Engineer: The target is a putative RelE toxin-like protein from a Pasteurellaceae plasmid stabilization system: MLQLSPTNAYKRDFKKIASELMASAEYIEVMYCLMHQLPLAEKYKDHPLQGELQGFRDCHIKPDLVLIYAVENNLLRLVRLGSHSELFG

The starting binder is a nanobody: QVQLQESGGGLVQAGGSLRLSCAASGRTSSASADAWFRQTPGKEREFVAAILLSSGRPLYADSVKGRLTISRGNAKNTVSLQMNVLKPDDTAVYYCAAIFMNEVFIDIYWGQGTQVTVSS

Here is the predicted structure of the unmutated complex.
């Protein structure tokens, strides 16, 4: 399974919503699948990003809770976590 | 250290039902969720269902939606999986899991597993 590699930005994002995430079974399922390189269910809308974010992926833990991540070697890089407007707005 | 013991597995005919239970000891209020996973030989363990300890909100894998029900026991130290309309494809070792989250990763503590075999 991949090793987690959170950015400082991700850690700040996480702290803002930590209690809400602890109430999210979707976060558990997404993180398990990503760490084990298993397919994500279609509802999570996992897809690659384009342009300046080429090399990163976007998945929707909830309709308005986006995880930006990358897989490099044996690392799951956790880049950002938040609403679409917060991350792209 | 949380310790988990599954029970209720066994042999059942297709269309039948089973209820799995998981007893936890050493649990503290810091756990985030209880879950069930299952594994067939040669494959990674796959998510089946989870229940959040804070809210009691369940989540199910698409493959089991509508047939399986996760619930918390009366004493909050047990989690159960009611399995209905069982199919041969449900044959697997079922693992109870206790899930702890932190800002760096998710820790998962596993039970020993209980075999469920669904015959046609």
């Amino acid at each position: 399974m991949l090793q987690l590699s959170p950015t400082n930005a991700y850690k700040r994002d996480f702290k803002k919503i930590a209690s809400e995430l602890m109430a999210s079974a979707e976060y558990i399922e997404v993180m398990y699948c990503l760490m084990h390189q298993l397919p994500l269910a279609e509802k999570y809308k996992d897809h690659p990003l384009q342009g300046e974010l080429q090399g990163f992926r976007d998945c929707h833990i909830k309709p308005d809770l986006v995880l930006i991540y990358a897989v490099e070697n044996n690392l799951l890089r956790l880049v950002r976590l938040g609403s679409h407007s917060e991350l792209f707005g | 250290q949380v310790q988990l013991q599954e029970s209720g597995g066994g042999l059942v005919q297709a269309g039948g039902s089973l209820r799995l239970s998981c007893a936890a000891s050493g649990r503290t209020s810091s756990a985030s969720a209880d879950a069930w996973f299952r594994q067939t030989p040669g494959k990674e363990r796959e998510f089946v269902a989870a229940i959040l300890l804070s809210s009691g909100r369940p989540l199910y894998a698409d493959s089991v939606k509508g047939r399986l029900t996760i619930s918390r026991g009366n004493a909050k130290n047990t989690v159960s999986l009611q399995m209905n309309v069982l199919k041969p494809d449900d044959t697997a070792v079922y693992y109870c899991a206790a899930i702890f989250m932190n800002e760096v990763f998710i820790d998962i503590y596993w039970g020993q597993g209980t075999q469920v075999t669904v015959s046609s």

Where do they meet?

Analyst: Mainly on the target's helices. The binder's CDR2 lies against target A23 to E26, CDR3 touches F14, Y27, I28, M31 and Y32, and the framework meets E29, Y32 and L38. Numbering is sequential along each chain, not by an antibody scheme. All structures and binding effects here are model predictions, so experiments might show otherwise.

Engineer: In the binder's CDR2, R57 forms a salt bridge with target E26. What does R57Q do?

Analyst: The predicted effect is neutral. Q57 makes no lasting contact, which suggests the salt bridge contributes little. The starting design remains the current lead.

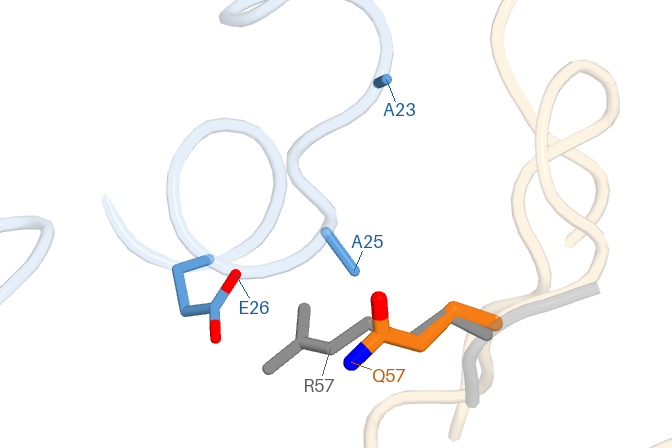
R57Q near target A23, A25 and E26, with the old side chain gray, the new one orange and target residues blue. Only one of the repeated predictions is pictured each time, with dashes for its possible hydrogen bonds; the text follows the consensus of the predictions, so the two can differ.

Engineer: What about S32D+L59M? Binder S32, in CDR1, grazes target M22, and L59, in CDR2, rests against A25 and E26.

Analyst: The pair is predicted to diminish binding and is dropped. The binder's placement is too uncertain to read contacts from, and neither replacement can be singled out.

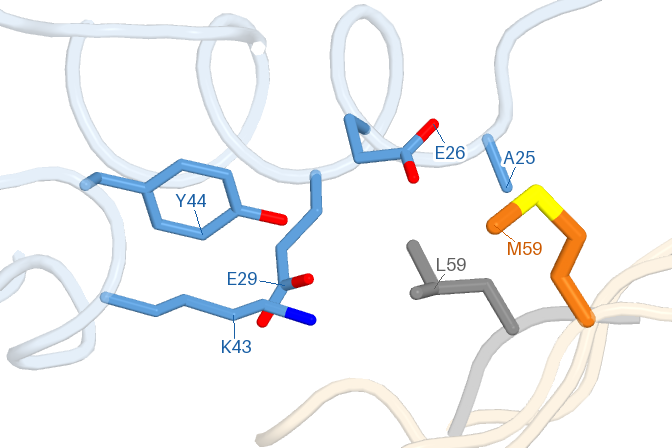
L59M near target A25, E26 and E29.

Engineer: And L59R alone, at that same contact with target A25 and E26?

Analyst: Predicted binding hardly moves, so the current lead stays. R59 keeps A25 but forms no salt bridge with E26, while binder E103 picks up target K15. The added positive charge apparently finds no useful partner.

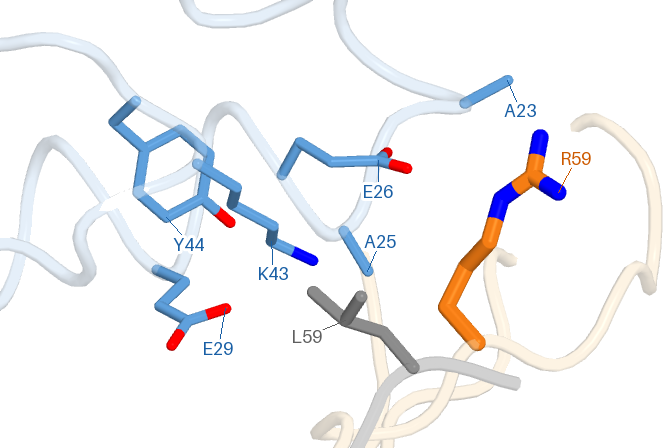
L59R near target A25, E26 and E29.

Engineer: The next trial is L52V+V104Y. Binder L52, in CDR2, covers target A23, S24 and A25, and V104, in CDR3, just brushes L4.

Analyst: The predicted effect is strongly positive, and this becomes the current lead. V52 keeps A23 and A25. Y104 lies against target P6, Y10, K11 and F14, and makes a backbone hydrogen bond to Y27. A large ring filling a partly aromatic patch is the likelier explanation, though neither replacement appears alone.

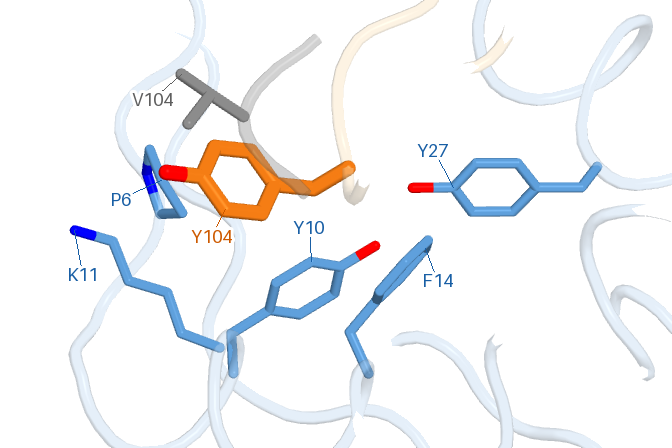
V104Y among target P6, Y10, K11, F14 and Y27.

Engineer: Beside it in CDR3, E103 now only skims target F14. How does E103L fare?

Analyst: It is predicted to diminish binding sharply and is discarded. L103 touches target K11 and F14, but binder Y104 loses its hydrogen bond to Y27. The leucine may gain its contacts by disturbing the loop.

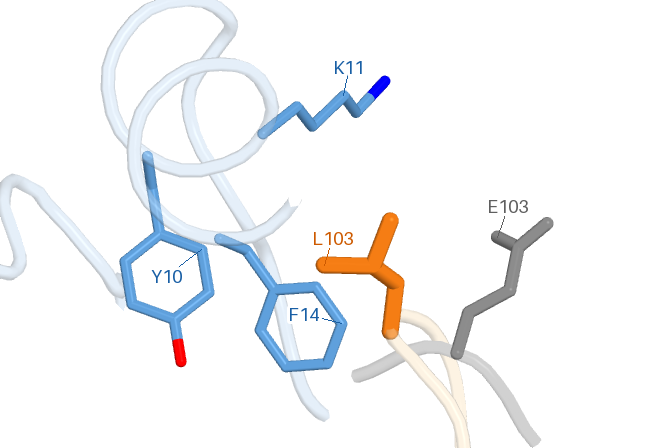
E103L near target Y10, K11 and F14, with the old binder laid onto the new pose.

Engineer: Take R57K+E103V, replacing the salt bridge to target E26 and that light touch on F14.

Analyst: The predicted effect is strongly negative, so neither is kept. K57 has no stable contact. V103 reaches target P6, Y10, K11 and F14, and binder I106 gains M35, but Y104 loses Y10, F14 and its hydrogen bond. Valine may be competing with its neighbor for the patch, although the lysine could share the blame.

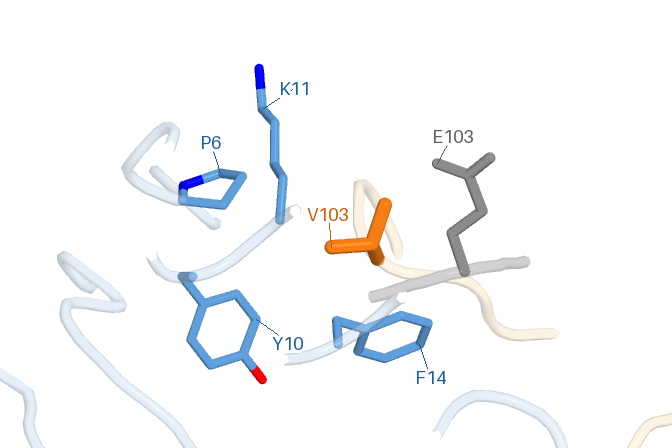
E103V near target P6, Y10, K11 and F14.

Engineer: Further along CDR3, I106 sits against target M31 and I108 against Y32. What comes of I106Y+I108M?

Analyst: Together they are predicted to diminish binding, and the current lead stands. Y106 contacts target M1, Y32, M35 and H36, while M108 contacts Y32 and H36. The binder shifts, gaining contacts at I28, E29 and M31, but its framework residues E44, R45 and F47 lose their holds on L38, Y32 and E29, respectively. Those losses may outweigh the gains.

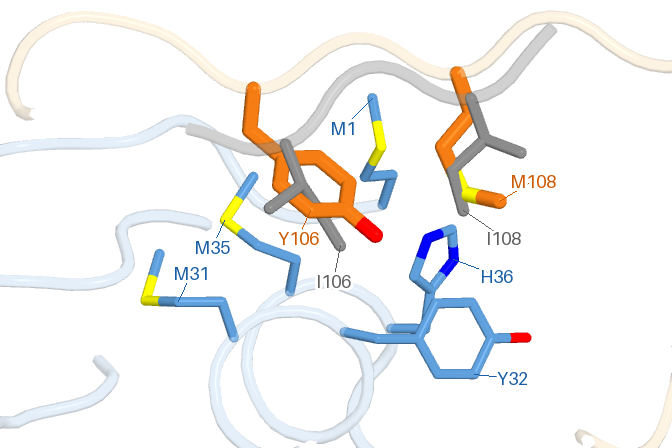
I106Y+I108M near target M1, M31, Y32, M35 and H36, with the old binder laid onto the new pose.

Engineer: Binder I99, also in CDR3, leans on target I28. What happens with I99N?

Analyst: Here the predicted effect is large and negative, and isoleucine stays. N99 still touches I28, but the binder moves. Although M101 gains target F14, V52 loses A25 and Y104 loses Y10 and F14. A polar amide is probably a poor partner for this hydrophobic surface.

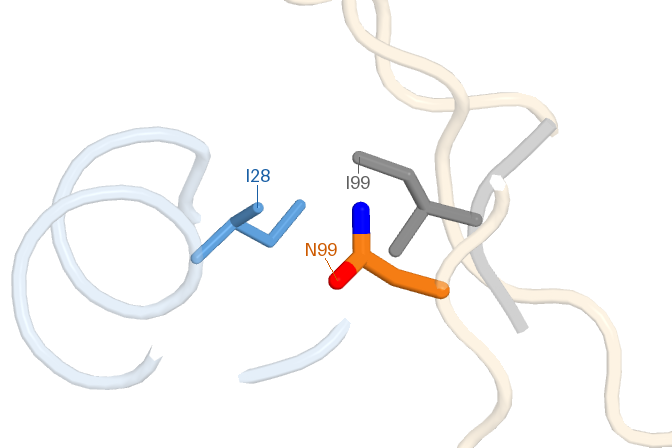
I99N beside target I28.

Engineer: What about I106F on its own, where isoleucine contacts target M31?

Analyst: It is predicted to boost binding and joins the current lead. F106 spans target Y27, I28, M31 and M35, a hydrophobic stretch that plausibly suits a broad nonpolar ring. Binder E103 gains K11 and a salt bridge with K15. Meanwhile R57 loses its bridge to E26 and Y104 leaves P6 and Y10, so those contacts seem negotiable.

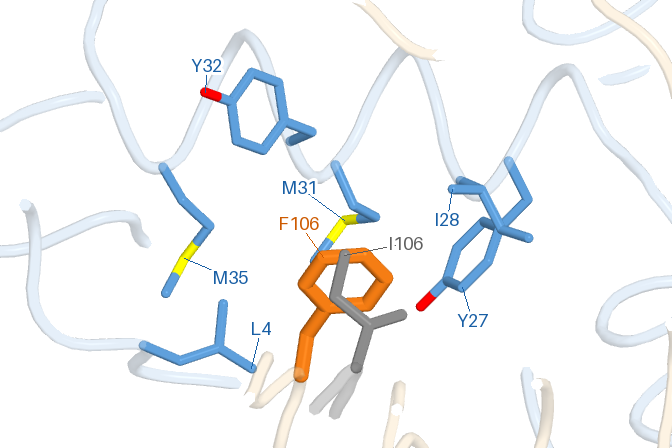
I106F among target Y27, I28, M31, Y32 and M35.

Engineer: Binder E103 now touches target K11, F14 and K15, with that salt bridge. How does E103D compare?

Analyst: The predicted effect is negative, so glutamate is retained. D103 keeps K11, F14 and the bridge, but loses the snug contact with K15, and binder Y104 loses K11. With the charge unchanged, the shorter reach may be the cause.

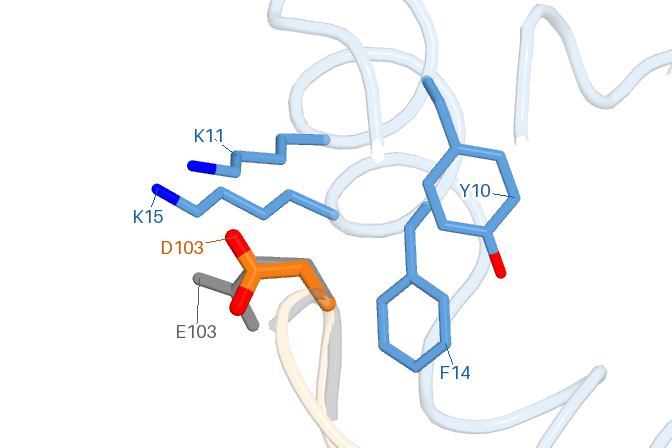
E103D near target K11, F14 and K15.

Engineer: Next is F105W+I108Y in CDR3. Binder F105 grazes target L4, and I108 rests on Y32.

Analyst: This combination is predicted to diminish binding greatly and is set aside. W105 still only grazes L4, while Y108 keeps Y32 and hydrogen bonds to its backbone. Binder R57 regains its bridge to E26 but comes close to the target's similarly charged K62. Repulsion or added bulk could matter, but the contacts don't clearly explain so large a loss.

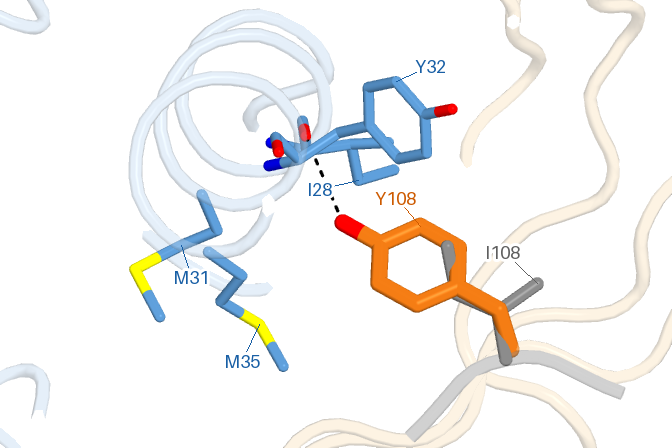
I108Y near target I28, M31, Y32 and M35.

Engineer: And E103H, replacing the glutamate that touches target K11 and F14 and pairs with K15?

Analyst: The predicted effect is strongly negative, leaving the current lead in place. H103 touches the same residues without the salt bridge. Losing an acid beside lysines may hurt in this arrangement, but aspartate also fares worse, so charge is unlikely to be the whole story.

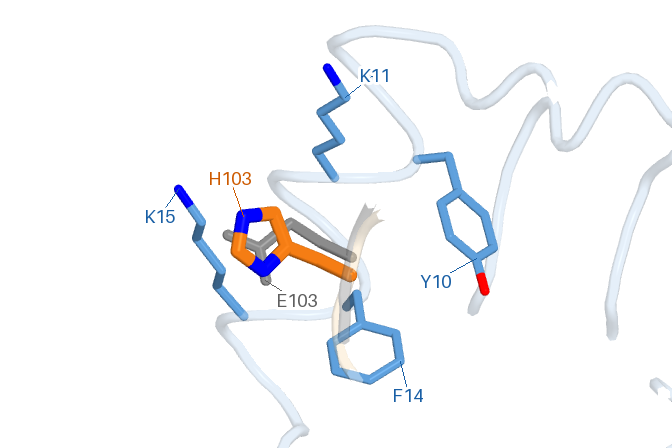
E103H near target K11, F14 and K15.

Engineer: Binder L59 now lies across target A23, S24 and A25. What does L59A do?

Analyst: Predicted binding is about the same, and leucine stays. A59 touches only A25, and the binder's framework D62 gains contact with target K43. Since arginine is tolerated too, this position seems undemanding.

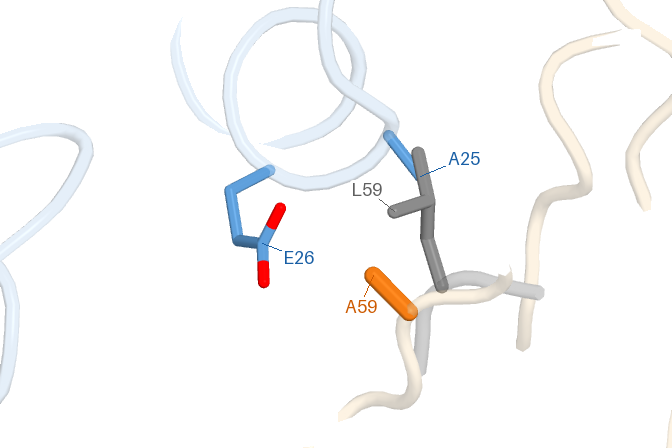
L59A near target A25 and E26, with the old binder laid onto the new pose.

Engineer: In the binder's CDR1, A33 has no lasting target contact. What about A33Y?

Analyst: The predicted effect is positive, and Y33 enters the current lead. It lies against target M22 and I28 and hydrogen bonds to the M22 backbone. Binder M101 trades M22 for M31, F106 gains M1 and Y32, V52 loosens from A23, and I99 loses I28. Tyrosine probably fills unused space, with a ring for the hydrophobic side chains and a hydroxyl for the backbone.

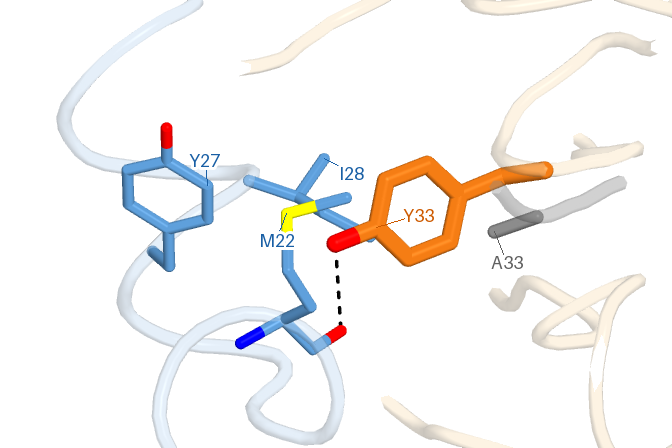
A33Y near target M22, Y27 and I28.

Engineer: Binder A50, in CDR2, only brushes target I28. How does A50Y fare?

Analyst: It is predicted to diminish binding substantially and is not adopted. Y50 settles against I28, but binder F47 loses A25 and I28, and R57 loses A23. The ring seems to crowd out neighbors already using this surface.

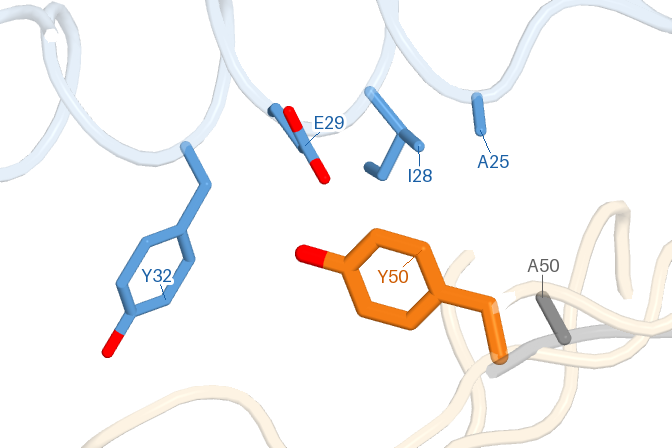
A50Y near target A25, I28, E29 and Y32.

Engineer: Consider Y33I+F106H. Binder Y33 contacts target M22 and I28 and bonds to the M22 backbone, while F106 covers M1, M31, Y32 and M35.

Analyst: The predicted effect is heavily negative, so both original rings stay. I33 loses the hydrogen bond and only skims the surface, while H106 touches just I28 and M31. The binder shifts and F47 loses A25 and I28, though R45 regains its bond to Y32 and R57 its bridge to E26. Reduced hydrophobic coverage is a likely cause, but the replacements' shares are unknown.

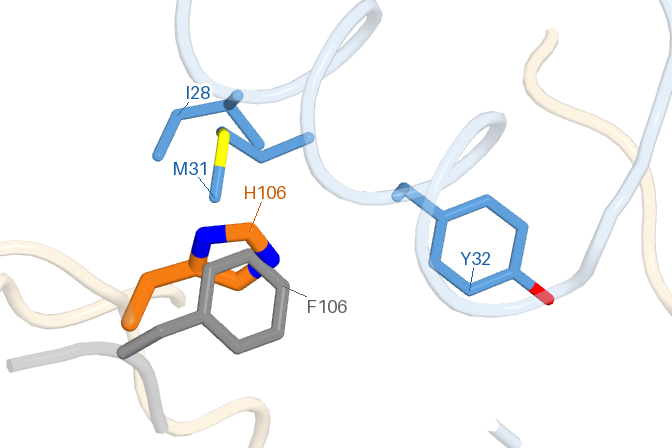
F106H near target I28, M31 and Y32, with the old binder laid onto the new pose.

Engineer: Binder V52 now makes only glancing contact with target M22 and A23. What does V52F bring?

Analyst: No appreciable change in predicted binding, so valine remains. F52 sits more firmly on both, while binder R57 loses A23. The gain and loss may cancel.

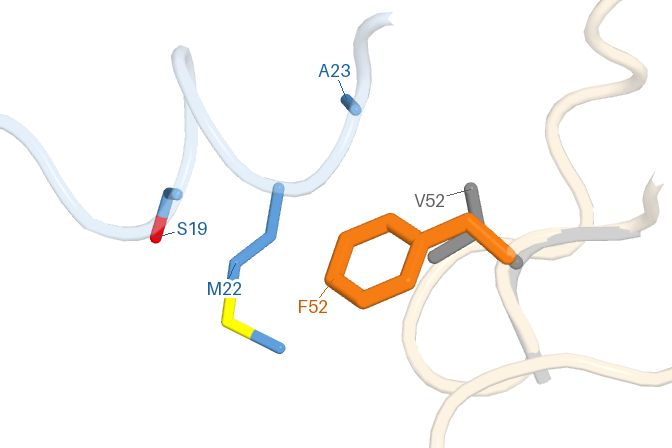
V52F near target S19, M22 and A23.

Engineer: And V52Y+F105V, changing those light touches on target M22 and A23 along with F105's on L4?

Analyst: The predicted effect is neutral, and the current lead is unchanged. Y52 rests on M22 and A23, while V105 still hardly reaches L4. Both positions appear peripheral, although opposing effects could be hidden.

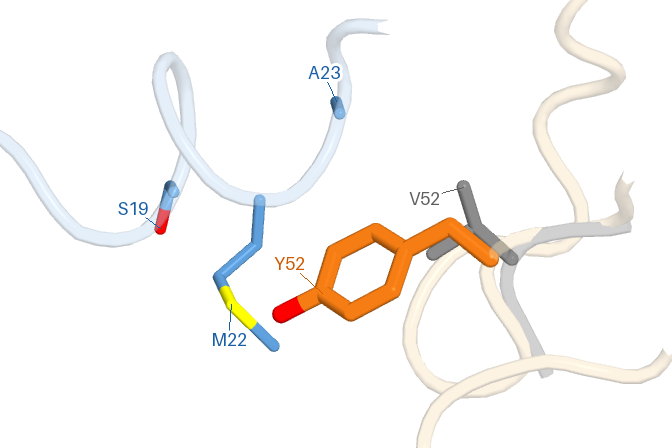
V52Y near target S19, M22 and A23.

Engineer: Binder E103 now contacts target K11 and F14, without the K15 bridge. What about E103V alone?

Analyst: Predicted binding holds level, and glutamate is kept. V103 touches Y10, K11 and F14, with no losses elsewhere. Unlike in the R57K+E103V trial, binder Y104 is no longer using Y10 and F14, which may leave room for valine. The missing R57K could also explain the difference.

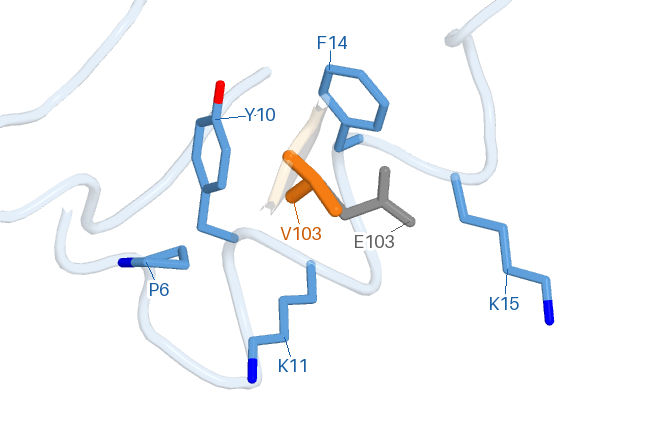
E103V near target Y10, K11, F14 and K15.

Engineer: Which design comes out best overall?

Analyst: The one carrying A33Y+L52V+V104Y+I106F, which has a confidently modelled interface and is predicted to bind far better than the start: QVQLQESGGGLVQAGGSLRLSCAASGRTSSASYDAWFRQTPGKEREFVAAIVLSSGRPLYADSVKGRLTISRGNAKNTVSLQMNVLKPDDTAVYYCAAIFMNEYFFDIYWGQGTQVTVSS

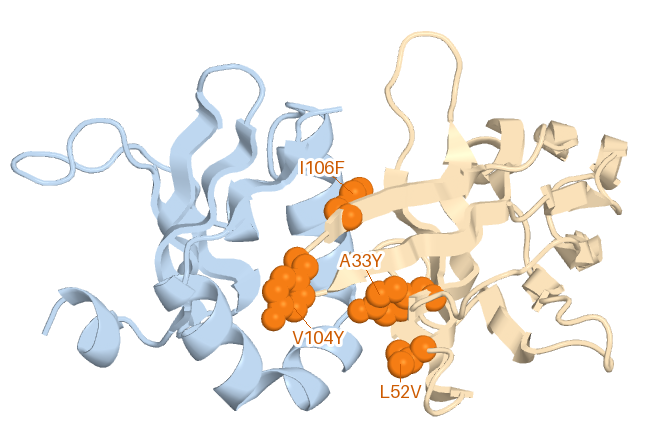
The final complex, with the target pale blue, the binder pale orange and side chains that differ from the start as orange spheres.

Engineer: So what does this target want from a binder?

Analyst: The predictions favor hydrophobic coverage of the helical surface around target M22, I28, M31, Y32 and M35. On the binder, that means tyrosine at 33, which also bonds to the M22 backbone, and phenylalanine at 106. Tyrosine at 104, which ends up against target K11, is favored too, though its evidence is shared with L52V. Binder M101 covers target Y27, I28 and M31, while F47 covers A25, I28 and E29, and F37, I108 and W110 gather around Y32. At the edges, binder E44 meets target L38 and D62 forms a salt bridge with K43.

Binder positions 52 and 59 tolerate varied side chains, and the bridge from R57 to target E26 looks dispensable. Position 103 seems to depend on its surroundings, with glutamate never bettered and valine matching it only in the final setting. The predictions argue against leucine, aspartate or histidine there, a polar amide at 99 and a bulky ring at 50. Above all, they disfavor new contacts that cost neighboring residues more than they add.